The surface this nanobody covers has two neighbouring parts: a helical stretch bearing aromatic side chains, and a set of strands with oily side chains and an adjoining loop. It belongs to a Tox-PL domain-containing protein from Chitinophaga fulva. Every structure and binding effect here is a computational prediction, with no experimental measurement behind it.

Target sequence: MEKGRAPSFLENYFGRKFTYNLTIDQIKGRVGKPGDLGIVISIRGGGSAHVFNIYNNRGIIQFLDAQTGKVANLKDNYKVFGLLRTN

Starting nanobody: QVQLVETGGGLVQAGGSLRLSCVASGGTFRIIAMGWFRQAPGKERDFVAGIKWSDGTTYYQDSVKGRFTISRDNAKNTVYLQMNSLKPEDTAVYYCKASILLPGIPPFLRFVWGRGTLVTVSS

Structure prediction before any mutation:
């Protein structure tokens, strides 16, 4: 992940801004309807970041890692979360 | 399926120039951004330069500003890095990275890396 630059190009492309300092539960609440889609940025204590797709798949919220393309469970092991809704 | 292929690396004397190219191909996708990272032996992969695909806005690490220029050819899904006034500390493997949107319902964001191209700058 490009340090400090990933949010800018994503915000530009989607025309929306990340909301930071959300809990995982708050993020899930913001994609609460089937079909809701977004991008989650998760930042660890050392400043490294991971980027996930978040998708409400018929009531089941799934995370898809942007680097690997695989489904993952996102847990509260990161320091900061941001969400950008894409639809 | 989407692949990035870097070319243009090699050996060059300090003060010289090289031009790197990276072509994205394979399947259907939309490019959001492309950029260059580099990794010297024993060090972490560091950002060098990036370009937003929508408007061409460029970004540079401070140590390369004024010496390196990133550019693109939208029609060829290609990003370039013109490296001038090269220094021995620029020696590294240079990696291309793309941020893409894969088509589908829903479309998904993916990051893709190239295999890298070696740049060696001799004194």
């Amino acid at each position: 992940m490009e340090k400090g630059r990933a949010p800018s190009f994503l915000e530009n492309y989607f025309g929306r801004k990340f909301t930071y300092n959300l809990t995982i539960d708050q993020i899930k609440g913001r994609v609460g309807k089937p079909g809701d889609l977004g991008i989650v940025i998760s930042i660890r204590g050392g400043g490294s970041a991971h980027v996930f797709n978040i998708y409400n798949n018929r009531g089941i919220i799934q995370f898809l890692d942007a680097q690997t393309g695989k489904v993952a469970n996102l847990k509260d092991n990161y320091k900061v979360f941001g969400l950008l809704r894409t639809n | 399926q989407v692949q990035l292929v870097e070319t243009g690396g090699g050996l060059v004397q300090a003060g010289g120039s090289l031009r790197l190219s990276c072509v994205a191909s394979g399947g259907t996708f939309r490019i959001i951004a492309m950029g260059w990272f580099r990794q010297a032996p024993g060090k972490e992969r560091d950002f060098v330069a990036g370009i937003k695909w929508s408007d061409g806005t460029t970004y540079y690490q401070d140590s390369v500003k004024g010496r390196f220029t990133i550019s693109r050819d939208n029609a060829k899904n290609t990003v370039y890095l013109q490296m001038n006034s090269l220094k021995p500390e620029d020696t590294a493997v240079y990696y291309c990275k793309a941020s893409i949107l894969l088509p589908g319902i829903p479309p998904f964001l993916r990051f893709v890396w190239g295999r890298g191209t070696l740049v060696t700058v001799s004194s």

Residues are numbered sequentially along each chain, not by an antibody scheme. The nanobody's CDR1 and CDR2 loops meet the target's helical face, while CDR3 reaches from there across the strands. Mutations are always in the nanobody, and each design is compared with the parent sequence, the best one so far.

The first design combines p.Leu109Gly and p.Arg110Val in CDR3. Leu109 rests against target Leu10, Ile39 and Ala66, while Arg110 hydrogen-bonds to the Ala66 backbone and touches Gly69. Predicted affinity turns out far lower. The nanobody shifts its pose, with Val110 now against target Phe14 and Ile39. Glycine keeps a backbone hydrogen bond to target Asn53, but has no side chain to fill the space leucine leaves.

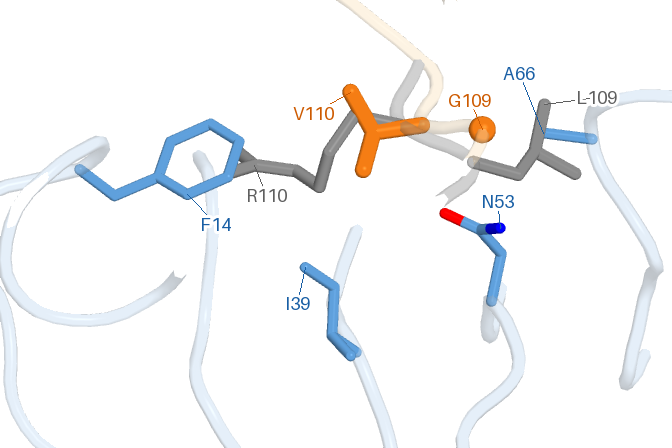
Mutations p.Leu109Gly and p.Arg110Val near target Phe14, Ile39 and Asn53, with the old binder laid onto the new pose (old side chains gray, new ones orange, target residues blue). The close-ups each come from a single predicted structure, whose polar contacts are dashed; the description keeps to bonds found in a majority of the models.

Next come p.Ser99Asn, p.Pro106Ser and p.Pro107Met, all in CDR3. Ser99 touches target Phe9, both prolines lie on target Leu37, and Pro106 also meets Tyr55. The substitutions reduce predicted affinity. All three replacements only graze those partners, and removing two rigid prolines may also loosen the loop.

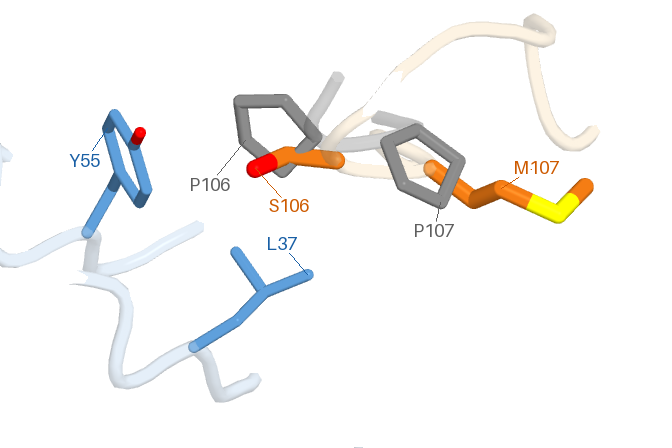
Mutations p.Pro106Ser and p.Pro107Met beside target Leu37 and Tyr55.

The mutation p.Phe111Tyr adds a hydroxyl to a CDR3 ring that contacts target Met1, Val51 and Ala66. Incorporating it is expected to leave affinity about the same. Tyrosine has fewer packing partners, but keeps Val51 and the backbone-to-backbone hydrogen bond with Ala66, which may be enough.

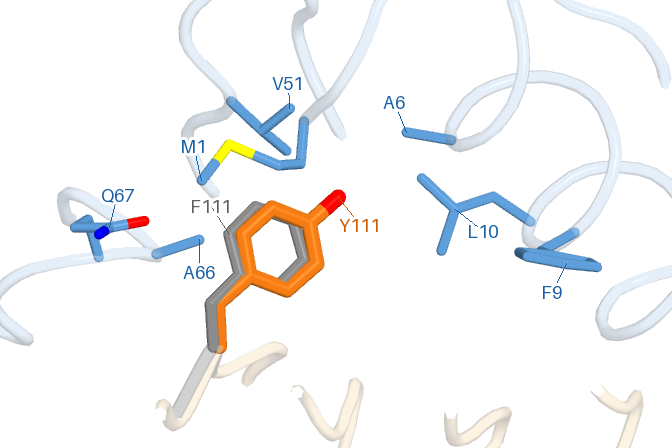
Mutation p.Phe111Tyr among target Met1, Val51 and Ala66.

Another CDR3 design joins p.Ser99Leu, p.Ile100Thr and p.Arg110Gly. Ser99 borders target Phe9, Ile100 has no steady partner, and Arg110 holds the Ala66 backbone. Computed affinity comes out much lower. Leu99 reaches target Leu10, but Gly110 loses the hydrogen bond, and neighbouring Leu109 slips off Ala66. A weakened grip on this target loop is a plausible cause, though no mutation is isolated.

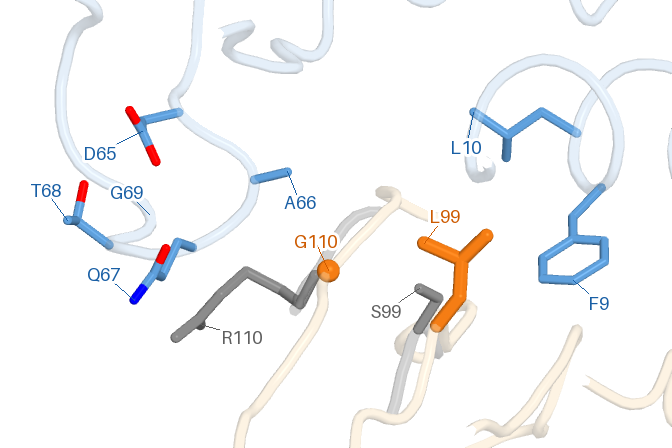
Mutations p.Arg110Gly and p.Ser99Leu with target Phe9, Leu10 and Ala66 through Gly69.

The pair p.Ile32Val and p.Arg110His alters a CDR1 residue lying on target Phe9 and Tyr13, along with the arginine bonded to Ala66. These substitutions lower modelled affinity. The shorter valine keeps only Tyr13, and histidine hardly reaches Ala66. Either loss could be responsible.

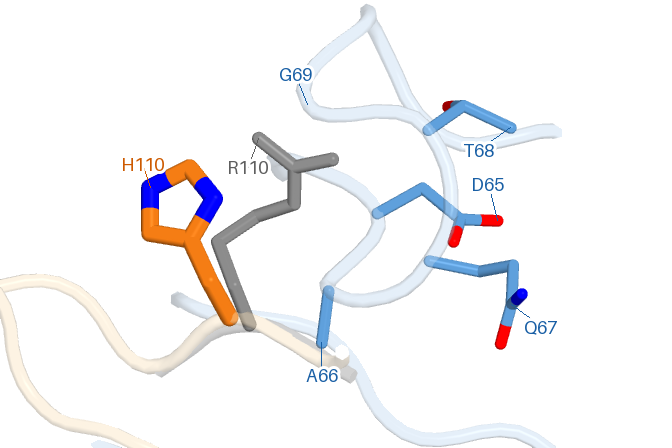
Mutation p.Arg110His beside the target loop from Asp65 to Gly69.

With p.Ile32Leu, the side chain against target Phe9 and Tyr13 changes shape but not size. It is not predicted to alter affinity appreciably. Leucine touches both rings, suggesting that either branching pattern suits this aromatic patch.

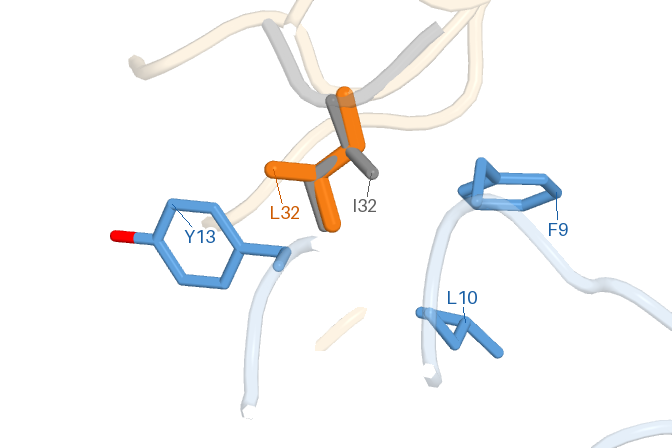
Mutation p.Ile32Leu with target Phe9, Leu10 and Tyr13.

The mutation p.Leu109Gln puts an amide where leucine meets target Leu10, Ile39 and Ala66. Predicted affinity is far lower, and the nanobody has no reliable placement on the target. A polar group probably pays to shed its water here and finds little to bond with among the oily side chains.

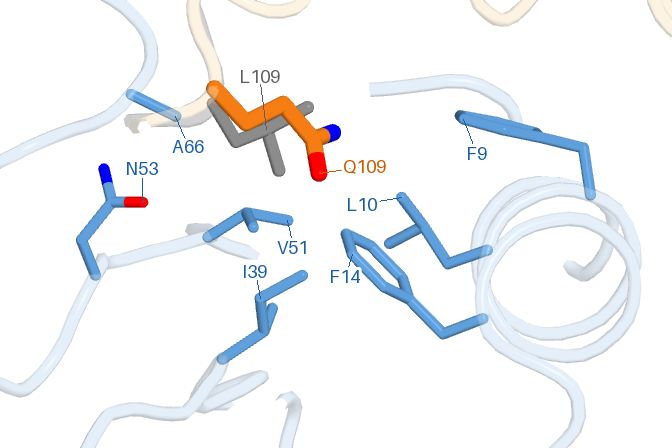
Mutation p.Leu109Gln laid onto the parent's pose, near target Leu10, Ile39 and Ala66.

The next design carries p.Lys52Glu, p.Pro107Ile and p.Leu109Ser. Lys52, in CDR2, hydrogen-bonds to target Ser8 and touches Phe9 and Asn12; Pro107 sits on Leu37, and Leu109 on the patch around Ile39. The substitutions sharply reduce computed affinity. No trustworthy pose emerges to show why. Polar serine at 109 is a suspect, given the glutamine result, but the charge reversal and lost proline could also contribute.

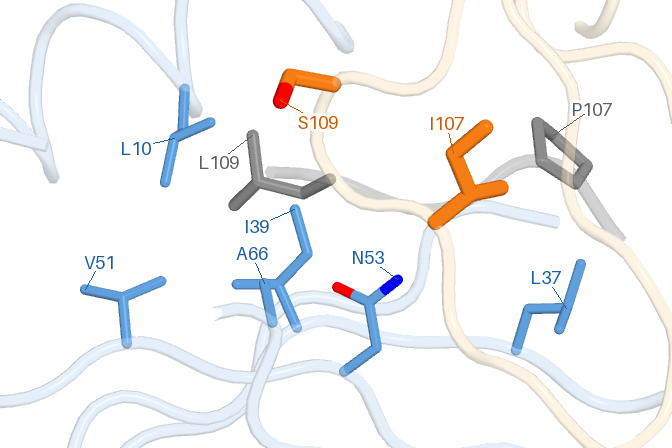
Mutations p.Leu109Ser and p.Pro107Ile with target Leu10, Leu37 and Ile39.

Together, p.Ile32Phe and p.Phe111Ile add a ring beside target Phe9 and Tyr13 and remove one from Met1, Val51 and Ala66. Incorporating them is expected to cut affinity severely. The binding geometry becomes uncertain, so crowding at 32 and poor filling at 111 remain guesses.

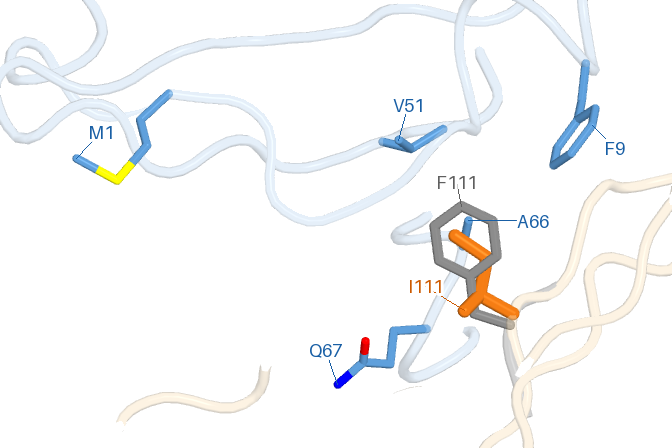
Mutation p.Phe111Ile with target Met1, Val51 and Ala66.

On its own, p.Phe111Trp enlarges the ring that meets target Met1, Val51 and Ala66. Modelled affinity turns out lower. Tryptophan keeps Val51 and the backbone bond, and touches Gln67 in place of Met1 and Ala66. Since tyrosine is tolerated, the site seems to fit a single ring better than a double one.

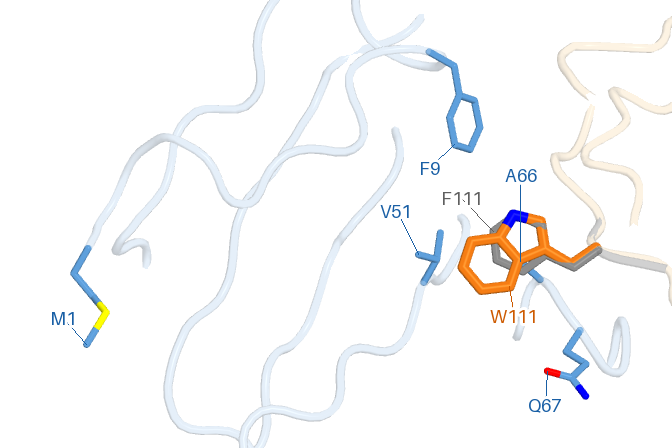
Mutation p.Phe111Trp among target Met1, Val51, Ala66 and Gln67.

Then come p.Lys52Arg and p.Ile100Val. Lys52 contacts target Ser8, Phe9 and Asn12, whereas Ile100 makes no lasting contact. The substitutions enhance predicted affinity, and this design becomes the parent sequence. Arg52 lies against Phe9 and Asn12 without the Ser8 bond, and Val100 still has no steady partner. Arginine's flat, charged tip may suit the aromatic ring, but the contacts show no clear gain.

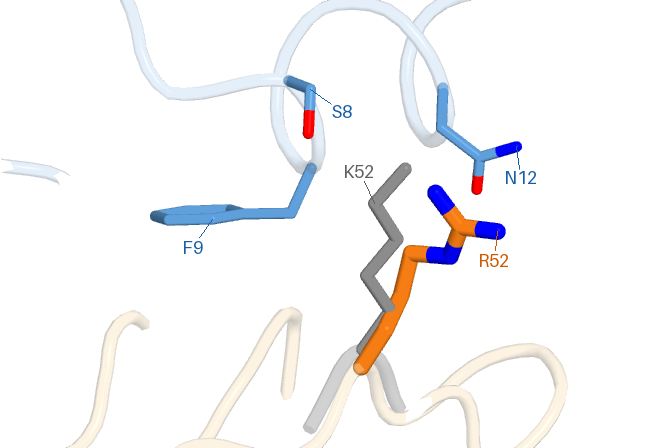
Mutation p.Lys52Arg with target Ser8, Phe9 and Asn12.

The following design combines p.Tyr59Arg in CDR2 with p.Leu101Arg and p.Pro106Ala in CDR3. In the parent, Tyr59 brushes target Ser8, Leu101 meets Tyr13, and Pro106 covers Leu37 and Tyr55. Incorporating all three is predicted to reduce affinity greatly. Arg59 finds no stable partner, while Arg101 and Ala106 keep the old contacts. So small a change in contacts does not explain the drop; extra charge or a floppier loop might.

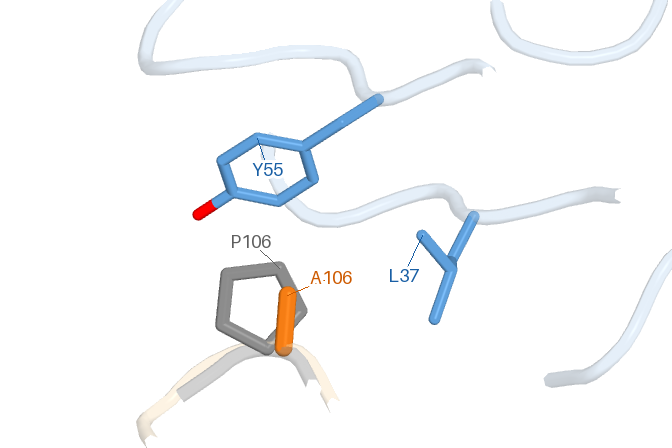
Mutation p.Pro106Ala beside target Leu37 and Tyr55.

The mutation p.Leu109Val shortens the side chain facing target Leu10, Ile39 and Ala66. Computed affinity comes out higher, making this the parent sequence. Valine touches Leu10, Ile39 and now Phe14, and retains the backbone bond to Asn53. The nanobody's framework also gains contacts with target Lys3 and Gly4. Unlike glycine, serine or glutamine, valine preserves a hydrophobic side chain, and its compact shape may seat the loop better.

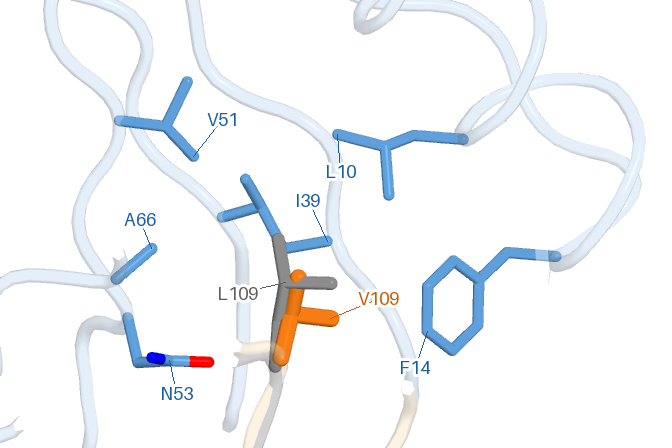
Mutation p.Leu109Val among target Leu10, Phe14, Ile39 and Asn53.

Next, p.Pro107Trp and p.Phe111Lys replace the proline on target Leu37 and the ring now touching Ala6, Val51 and Ala66. The substitutions strongly reduce modelled affinity, leaving no dependable pose. A charge in the oily site at 111 is probably costly, and bulky tryptophan may disturb the loop.

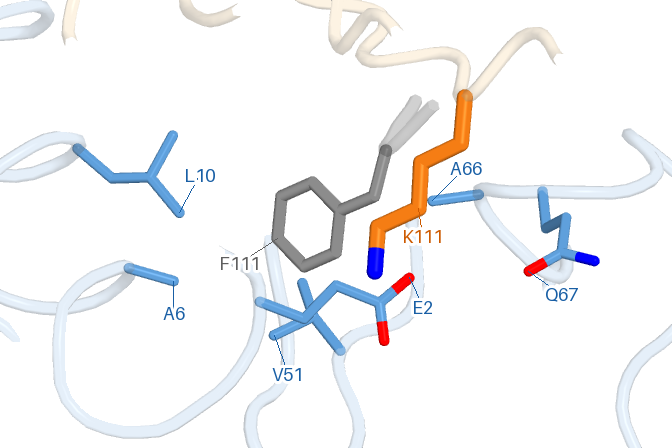
Mutation p.Phe111Lys with target Ala6, Val51 and Ala66.

With p.Pro106Ile, a branched side chain replaces the proline over target Leu37 and Tyr55. This is expected to reduce affinity. Isoleucine keeps only Tyr55, and a salt bridge from framework Glu44 to target Lys3 disappears. Serine and alanine at 106 also appear in poorer designs, so proline's hold on the backbone may matter more than oiliness.

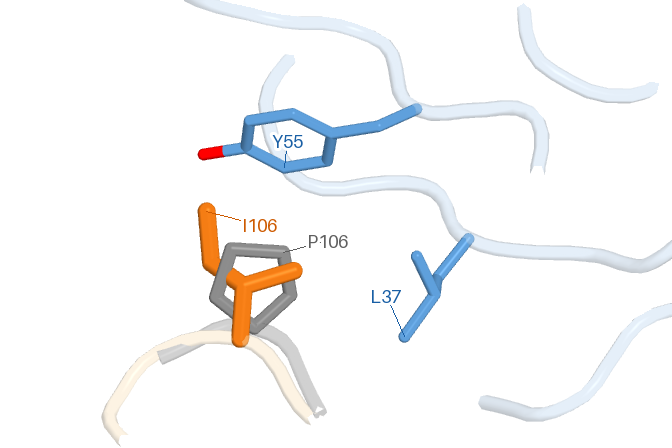
Mutation p.Pro106Ile beside target Leu37 and Tyr55.

Another design brings together p.Ser99Leu, p.Leu101Tyr and p.Phe108Leu in CDR3. Ser99 now lacks a steady contact, Leu101 touches target Tyr13, and Phe108 spans Leu37, Asn53, Tyr55 and Leu64. Predicted affinity turns out higher, and the mutations are kept. Leu99 reaches Leu10, Tyr101 meets both Tyr13 and Phe14, and Leu108 retains Asn53 and Leu64. Fuller coverage of the helical face may outweigh the contacts lost elsewhere, though no mutation can take sole credit. Leu99 also appears in an earlier, much poorer design that lacks Arg110.

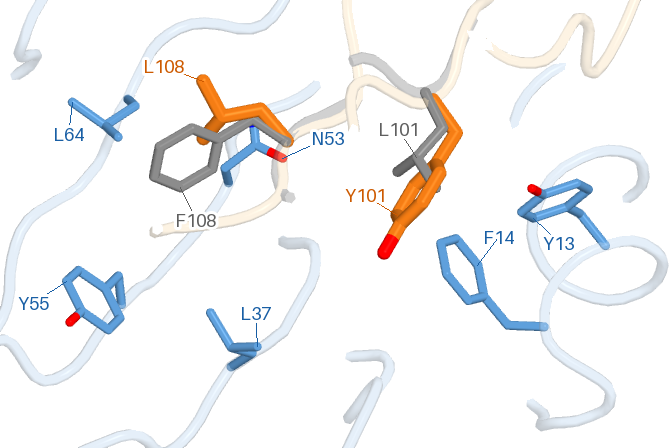
Mutations p.Phe108Leu and p.Leu101Tyr with target Tyr13, Phe14, Leu37, Asn53, Tyr55 and Leu64.

That design is the best overall, with a confidently modelled interface and far better predicted binding than the start. It carries p.Lys52Arg, p.Ser99Leu, p.Ile100Val, p.Leu101Tyr, p.Phe108Leu and p.Leu109Val.

Final nanobody: QVQLVETGGGLVQAGGSLRLSCVASGGTFRIIAMGWFRQAPGKERDFVAGIRWSDGTTYYQDSVKGRFTISRDNAKNTVYLQMNSLKPEDTAVYYCKALVYLPGIPPLVRFVWGRGTLVTVSS

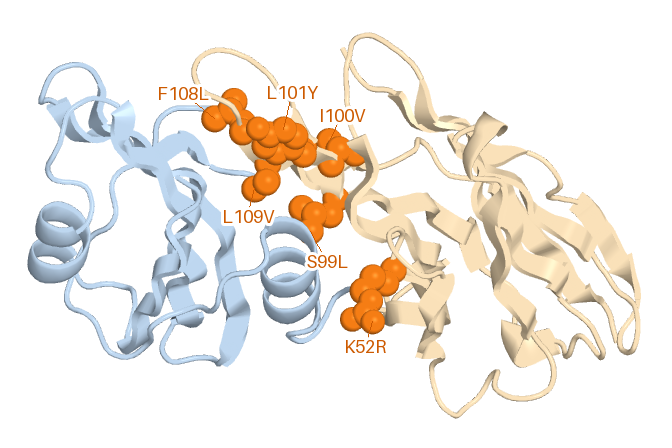
The whole final complex, with the target pale blue, the nanobody pale orange and the side chains that differ from the start as orange spheres.

For this target, the predictions favor a CDR3 that pairs close hydrophobic packing with hydrogen bonds along the backbone. Nanobody position 109 does best with compact valine against target Leu10, Phe14 and Ile39, and position 111 with phenylalanine or tyrosine by Val51 and Ala66. Pro106 is worth keeping over the strands. So, apparently, are Pro107 and Arg110, although they are only ever changed alongside other residues.

On the helical face, the predictions favor isoleucine or leucine at nanobody position 32 against target Phe9 and Tyr13. Arg52, Leu99 and Tyr101 suit this face too, with evidence only from combinations. The changes to avoid are polar side chains at 109, tryptophan at 111 and isoleucine at 106, and probably also glycine at 109 and lysine or isoleucine at 111.